The target is a lipoprotein from Francisella adeliensis, and the sequence used here may be just one domain of it.

Target sequence: MWWDIMLVSKYYQNTAMKKIILMTLALSVVLLTSCSNDAKKKEEQQRKCNAVYTSCNDGCAPITNPDTVTPAITTPATCTCGDPIAAGFPAGSTSTLQGACTAGAACIIRDSGGAQIGIAPVASYTAGTTTPGTTIPGETVENTQCLQNCTDALNQCSPY

Its binding site is mostly helical. A hydrophobic stretch includes I20, M23, L27 and L31, while a more polar surface runs through E43, R47, N50, Y53 and D58, with E142 and L154 contributing from further along the chain. The binder is an 81-residue miniprotein with four helices.

Starting binder sequence: SEEAEKIFIEGFNSLLDEENEDFVIIALRILSAVAKNKDQKDVARNIFMRVLRERLSEAKSPEERRFFRRSMRNVDKIFSQ

Predicted structure:
């Protein structure tokens, strides 16, 4: 096991070093033969193009996509007042909810003239419900269009 | 001269095919020592950038494009000093 890892590493190191040595020799020859005034102008222009390209890339901020938000859904509580006649109150009596609909809410009982003649608990109560909302954070991705514009500008700037 | 440049470019493309940023950085540092003055550094840098620009235009995946863009940044950093 360990000698297998060592063999693969040794092979890759030797191959990479042979490539680098060959590249070193070739580059030495290329550098010794680059002397024309026209070539120097092109190399200087290319250097300026490369500097602008690097600065262009640095200006390409990543795009953060917007969050996906699902709002909460709320179902209100409901209350129902009972029949006051069934509870023994006089004919013509009414029963109405007093205030907010809560588990302990009460109904006011009024006679036909509107006078309050009693109080009773609500006959039925259904609690409200809330389904929580969700937020899925947006992804941050490369600004591919900005980076491509930089590459296109480099290609137009380059004298090669 | 033209044949030497061809050999150099073929070697660099072969190194880039391995898609190993550390190998590229090591190679760039060694090769920067070959260019002994600013003019030679500019010539060498421009050859590297030309190859990388071509490879970036041919890249098929976001991972390859990131590798070539980072390599271009490393060339600029190493050869500007």
């Amino acid at each position: 096991m360990w000698w297998d890892i060592m063999l693969v590493s040794k092979y890759y190191q030797n191959t990479a070093m042979k490539k680098i040595i060959l590249m070193t020799l070739a580059l030495s020859v290329v550098l010794l033969t680059s002397c024309s005034n026209d070539a120097k102008k092109k190399e200087e222009q290319q250097r300026k193009c490369n500097a602008v390209y690097t600065s262009c890339n640095d200006g390409c901020a990543p795009i953060t996509n917007p969050d996906t938000v699902t709002p909460a859904i709320t179902t209100p509580a409901t209350c129902t007042c009972g029949d006051p006649i069934a509870a023994g109150f006089p004919a013509g009596s009414t029963s109405t909810l007093q205030g907010a609909c809560t588990a302990g809410a009460a109904c006011i009982i009024r006679d036909s003239g509107g006078a309050q003649i009693g109080i009773a608990p609500v006959a039925s109560y259904t609690a409200g419900t809330t389904t929580p909302g969700t937020t899925i954070p947006g992804e941050t991705v490369e600004n591919t269009q900005c980076l491509q514009n930089c590459t296109d500008a480099l290609n137009q700037c380059s004298p090669y | 001269s033209e044949e030497a440049e061809k050999i150099f470019i073929e070697g660099f493309n072969s190194l880039l095919d391995e898609e190993n940023e550390d190998f590229v950085i090591i190679a760039l540092r060694i090769l920067s020592a070959v260019a002994k003055n600013k003019d030679q550094k500019d010539v060498a840098r421009n050859i590297f950038m030309r190859v990388l620009r071509e490879r970036l235009s041919e890249a098929k995946s976001p991972e390859e494009r990131r590798f070539f863009r980072r390599s271009m940044r490393n060339v600029d950093k190493i050869f500007s000093q």

At the start, binder helices 1 and 2 lie along the hydrophobic stretch, helix 3 spans both surfaces, and helix 4 meets the polar one. All structures here are computed models of the complex, and every outcome is a prediction from them, not a measurement. Each round makes one change to the best design so far and is judged against it.

Round 1 is F48L, in helix 3, which leaves the binder's predicted hold on the target about as it was. The phenylalanine only grazes target M23, and the smaller leucine makes no lasting contact. Binder L31 also loses touch with target T24. The ring seems to contribute little to the interface, and F48 stays.

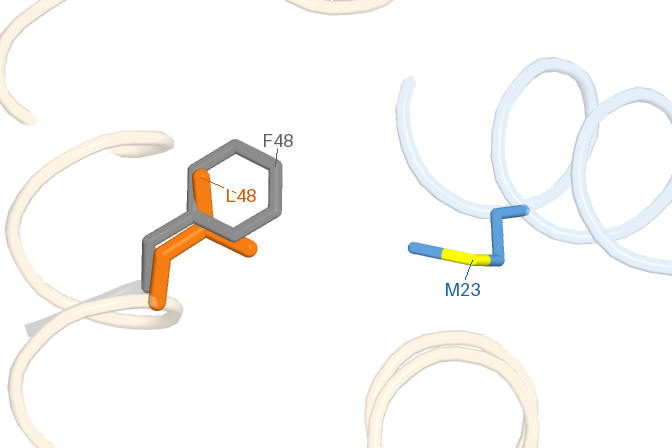
F48L near target M23, with the old side chain in gray, the new one in orange and target residues in blue. Dashes in these pictures mark polar contacts in a single prediction; the text goes by what most predictions agree on, which may be fewer bonds.

If A44Q is applied to helix 3 in round 2, binding is expected to stay flat. Alanine and glutamine both rest against target L27, and binder V34 picks up target L31. There appears to be room for a longer side chain, but the amide finds no hydrogen-bond partner on the target. The change is not kept.

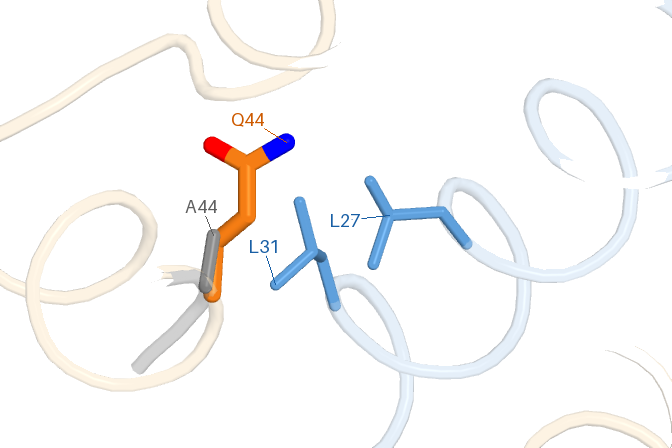
A44Q with target L27 and L31.

If the binder takes on F8R in helix 1, as in round 3, its modelled engagement with the target is impaired. The phenylalanine lies against target M23 and L27. With arginine, the binder cannot be placed reliably, so there are no new contacts to interpret. A likely explanation is that a charged group, which is costly to take out of water, replaces a ring well suited to these greasy side chains. F8 is retained.

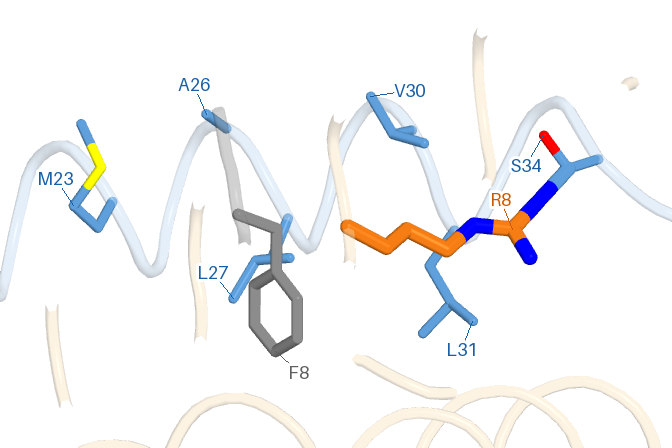
F8R with target residues including M23, A26, L27 and V30.

Put simply, round 4's V34A, in helix 2, is predicted to make the binder stick about as before. Valine contacts target T24, L27 and S28, whereas alanine just brushes T24. Losing that packing costs nothing evident, a reminder that a residue can sit in an interface without being essential to it. Valine stays.

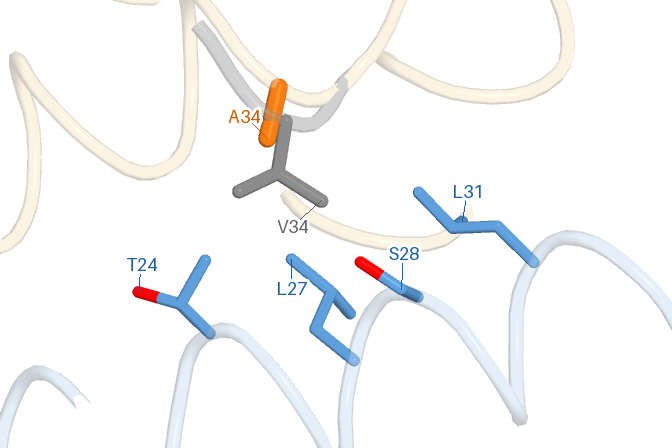
V34A with target T24, L27, S28 and L31.

Round 5 brings R53I, in helix 3, and the predicted result is a large improvement. The arginine touches target L154 and hydrogen-bonds to target N155 and S158. Isoleucine gives up those bonds, keeps L154 and adds target Y53. A compact hydrophobic side chain probably suits an aromatic ring and a leucine better than a long charged one, whose hydrogen bonds must compete with water.

The effects spread beyond this position. Binder K38 gains a salt bridge to target E44, and binder D39 and R65 meet target K40 and E142, respectively. Meanwhile binder V34 leaves target T24, and binder R69 leaves target L147. Part of the gain may therefore come from how the whole binder settles. R53I is carried forward.

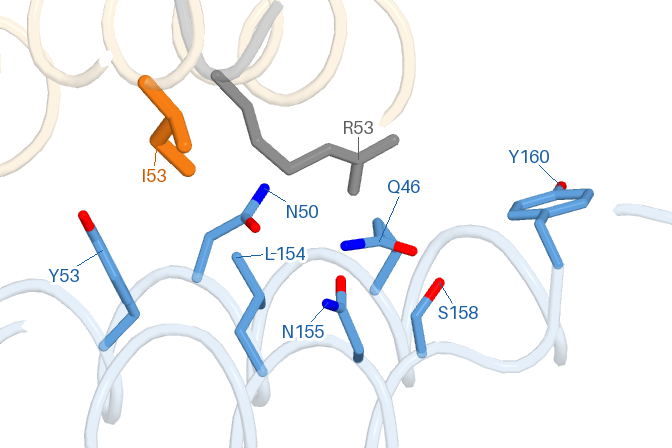
R53I with target residues including Y53, L154, N155 and S158.

In terms of predicted binding, round 6's I26L, in helix 2, is an improvement over the best design so far. Isoleucine scarcely reaches target I20, while leucine sits against it. Binder L15 also gains target A16, and binder V34 loses target S28. The two side chains have the same atoms, but leucine branches further from the backbone, which may help it reach the target, and it generally fits helices better. I26L is kept alongside R53I.

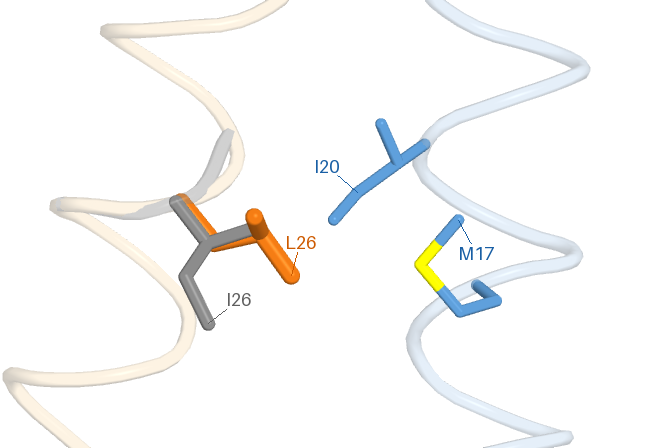
I26L with target M17 and I20.

Round 7 tries R45Y, in helix 3, which makes the predicted hold on the target tighter. The arginine lies against target R47, putting two positive charges close together. Tyrosine keeps that contact without the charge, adds target N50 and hydrogen-bonds to the backbone of target A51. Relief of repulsion and a better fit probably both help.

Elsewhere, binder K38 no longer brings its own positive charge close to target R47, and binder F79 gains a backbone hydrogen bond to that residue. Binder V34 regains target S28, and binder R73 settles against target D58. R45Y joins the two changes already kept.

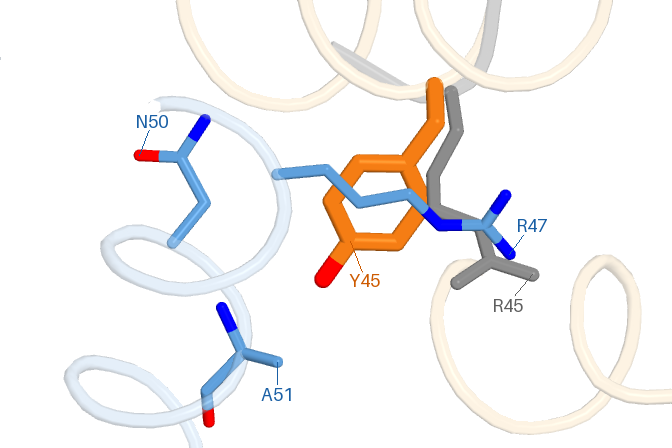
R45Y with target R47, N50 and A51.

If P62A is applied to helix 4 in round 8, computed binding stays level. Neither proline nor alanine has a persistent contact with the target. Replacing proline can alter backbone flexibility, but no benefit shows here, and P62 remains.

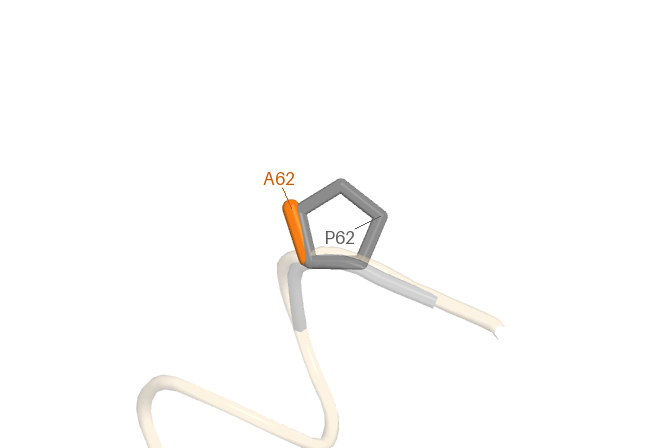
P62A, with no target residue close enough to be drawn.

If the binder takes on F79M, round 9's change near the end of helix 4, its predicted engagement is preserved. Both residues hydrogen-bond to target R47 through the binder's backbone, which plausibly explains why the side chain matters little. Binder F48 gains target L27, while binder S14, L26 and A44 lose their packing with target K19, I20 and L27, respectively. The change is set aside.

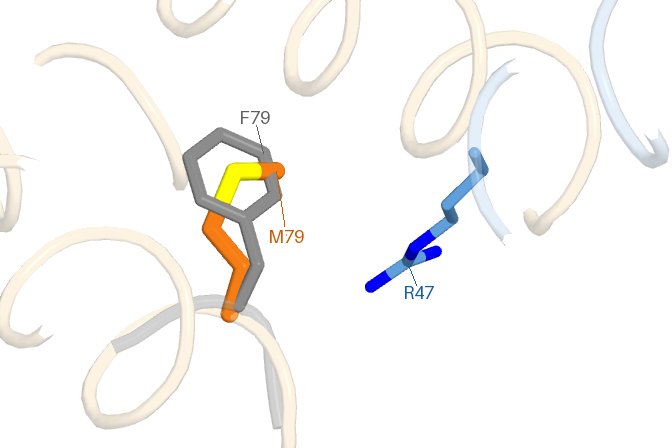
F79M with target R47.

Round 10 makes V43K in helix 3, and the binder is expected to stick much as before. Valine touches target L31 and E43. Lysine keeps L31, gives up E43 and hydrogen-bonds to the backbone of target V30. Its hydrocarbon stem can apparently stand in for valine while its charged tip finds a polar partner, so a charge can be tolerated beside the hydrophobic stretch. Other contacts shift much as in round 9, and V43 stays.

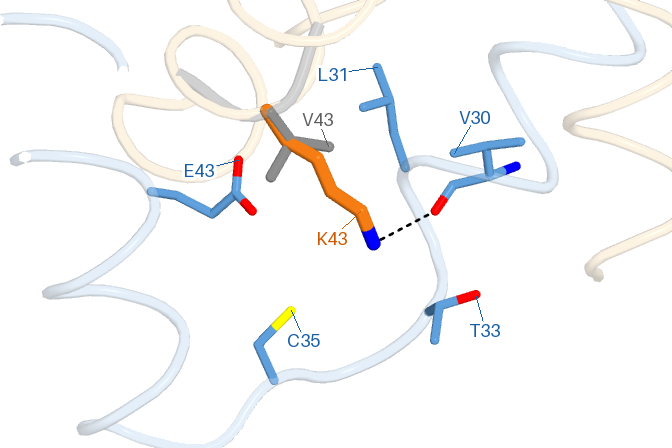
V43K with target residues including V30, L31 and E43.

For round 11's L31A, in helix 2, the prediction is a neutral change. The binder's leucine contacts target M23, T24 and L27, while alanine only skims L27. Binder L15 gains target I20 and binder I30 moves from target I20 to T24, but binder V34 loses target L27 and binder Y45 loses target N50. The contacts do not explain why so much packing can go without a penalty. Leucine is retained.

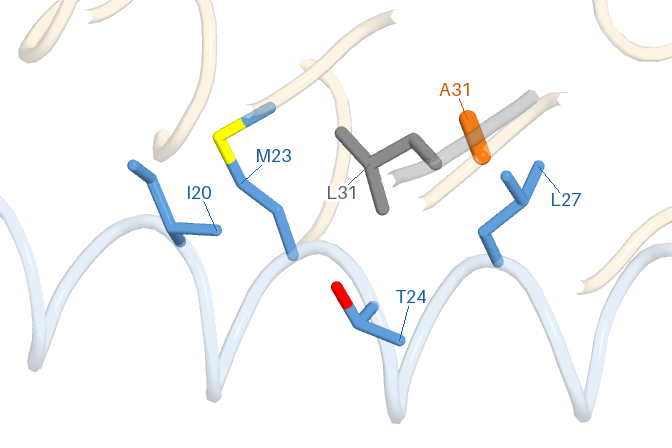
L31A with target I20, M23, T24 and L27.

In round 12, R73K in helix 4 is neither a gain nor a loss in predicted binding. Both side chains lie against target D58 and form a salt bridge with it, although binder M72 loses target T54. Either positive group seems able to serve this aspartate. R73 stays.

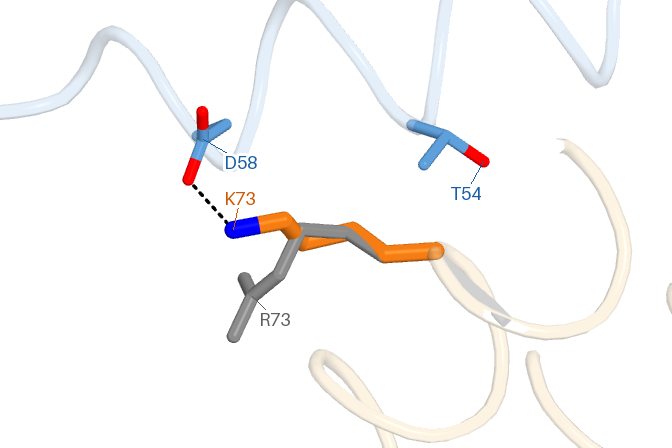
R73K with target T54 and D58.

Round 13 returns to helix 2 with L26H, which leaves the modelled hold essentially as it was. Histidine gives up leucine's contact with target I20, instead hydrogen-bonding to target D4 and touching target L7. Binder F23 and R29 also reach this end of the target, at V8 and D4. In exchange, binder E18 loses its salt bridge to target K19, and binder L31 loses target T24 and L27.

The new contacts may offset the lost ones. This refines round 6: position 26 appears to benefit from engaging the target, but I20 need not be its partner. L26 remains.

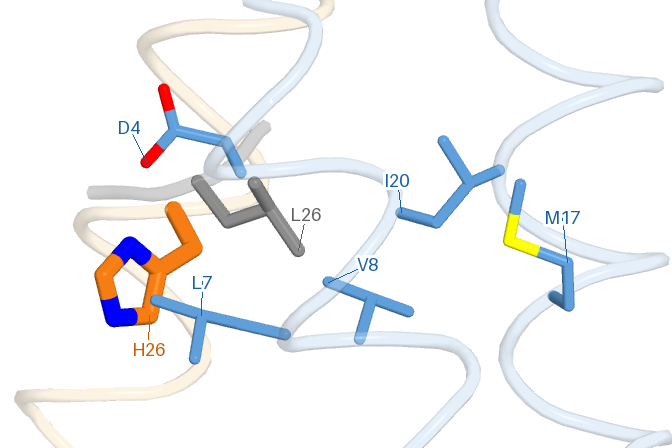
L26H with target D4, L7, V8, M17 and I20.

If I30L is applied to helix 2 in round 14, predicted binding stays flat. Both side chains contact target I20, and binder E18 gains target Y12. The same swap helped at position 26, but here isoleucine already reaches its partner, so there may be little to gain. I30 is retained.

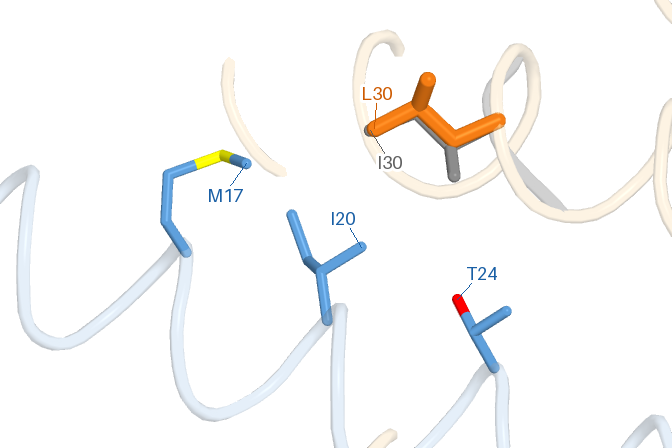
I30L with target M17, I20 and T24.

If the binder takes on G11A in helix 1, as in round 15, its engagement will likely be preserved. Glycine makes only faint contact with target M23, while alanine's methyl group meets target L22. Binder S1, L15 and F48 gain contacts with target T33, K19 and M23, respectively, but binder I30 loses target I20 and binder V34 loses target L27 and S28. Gains and losses seem to balance, and G11 stays.

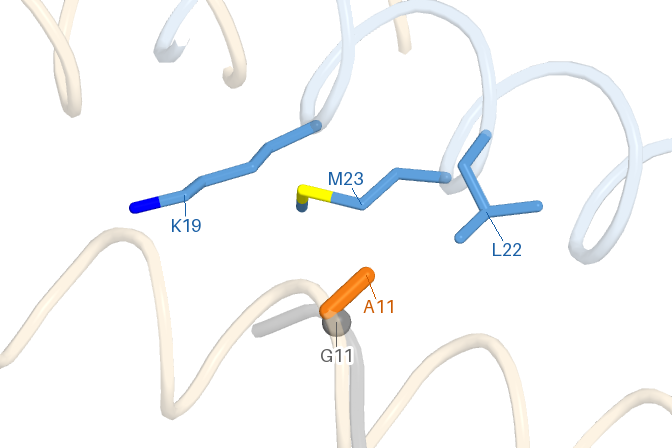
G11A with target K19, L22 and M23.

Round 16 makes F23A in helix 2, and the binder is predicted to stick about as tightly as before. The phenylalanine rests on target A16, while alanine has no stable contact. A ring touching so small a side chain probably buries little surface. The change is not kept.

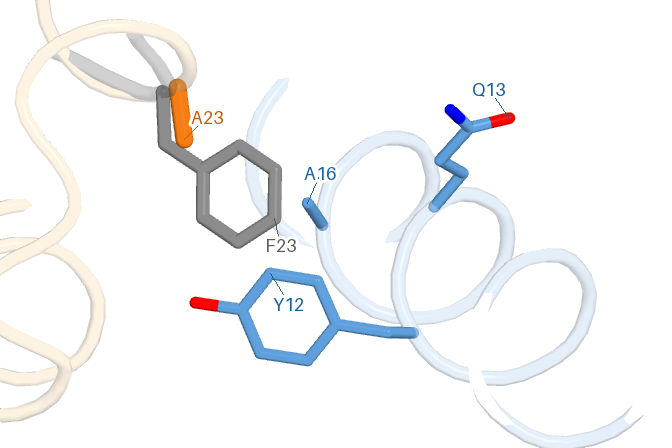
F23A with target Y12, Q13 and A16.

The best design overall is the one from round 7, carrying I26L, R45Y and R53I. Its predicted binding is far better than that of the start, and its interface is modelled with confidence.

Final binder sequence: SEEAEKIFIEGFNSLLDEENEDFVILALRILSAVAKNKDQKDVAYNIFMRVLIERLSEAKSPEERRFFRRSMRNVDKIFSQ

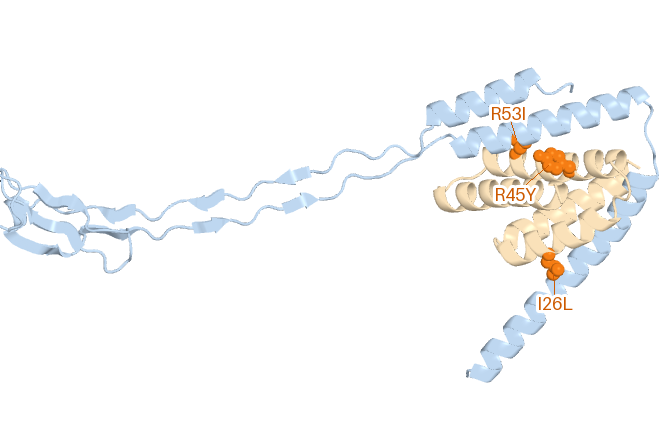
The whole final complex, with the target in pale blue, the binder in pale orange and the side chains that differ from the start as orange spheres.

What, then, does this target want from a binder? The predictions favor a hydrophobic side chain at binder position 53, where isoleucine against target Y53 and L154 gives the largest gain. They favor keeping a large nonpolar residue at position 8, as with phenylalanine against target M23 and L27. At position 45 they favor tyrosine, which is uncharged and can both lie against target R47 and make a hydrogen bond. At position 26, leucine reaching target I20 is preferred to isoleucine, with histidine doing about as well as leucine through other contacts.

Around these positions, the modelled interface includes salt bridges from binder E18, D42, R69 and R73 to target K19, R47, E142 and D58, respectively, and hydrogen bonds from binder N46 to target E43 and N50. Of these, only position 73 is tested, and it accepts lysine as well as arginine. Binder positions 23, 31 and 34 each tolerate alanine when changed singly, so a visible contact is no guarantee of importance.

Above all, the predictions argue against arginine in three places: at binder positions 8 and 53, where it faces hydrophobic target side chains, and at position 45, where it faces the target's own positive charge at R47.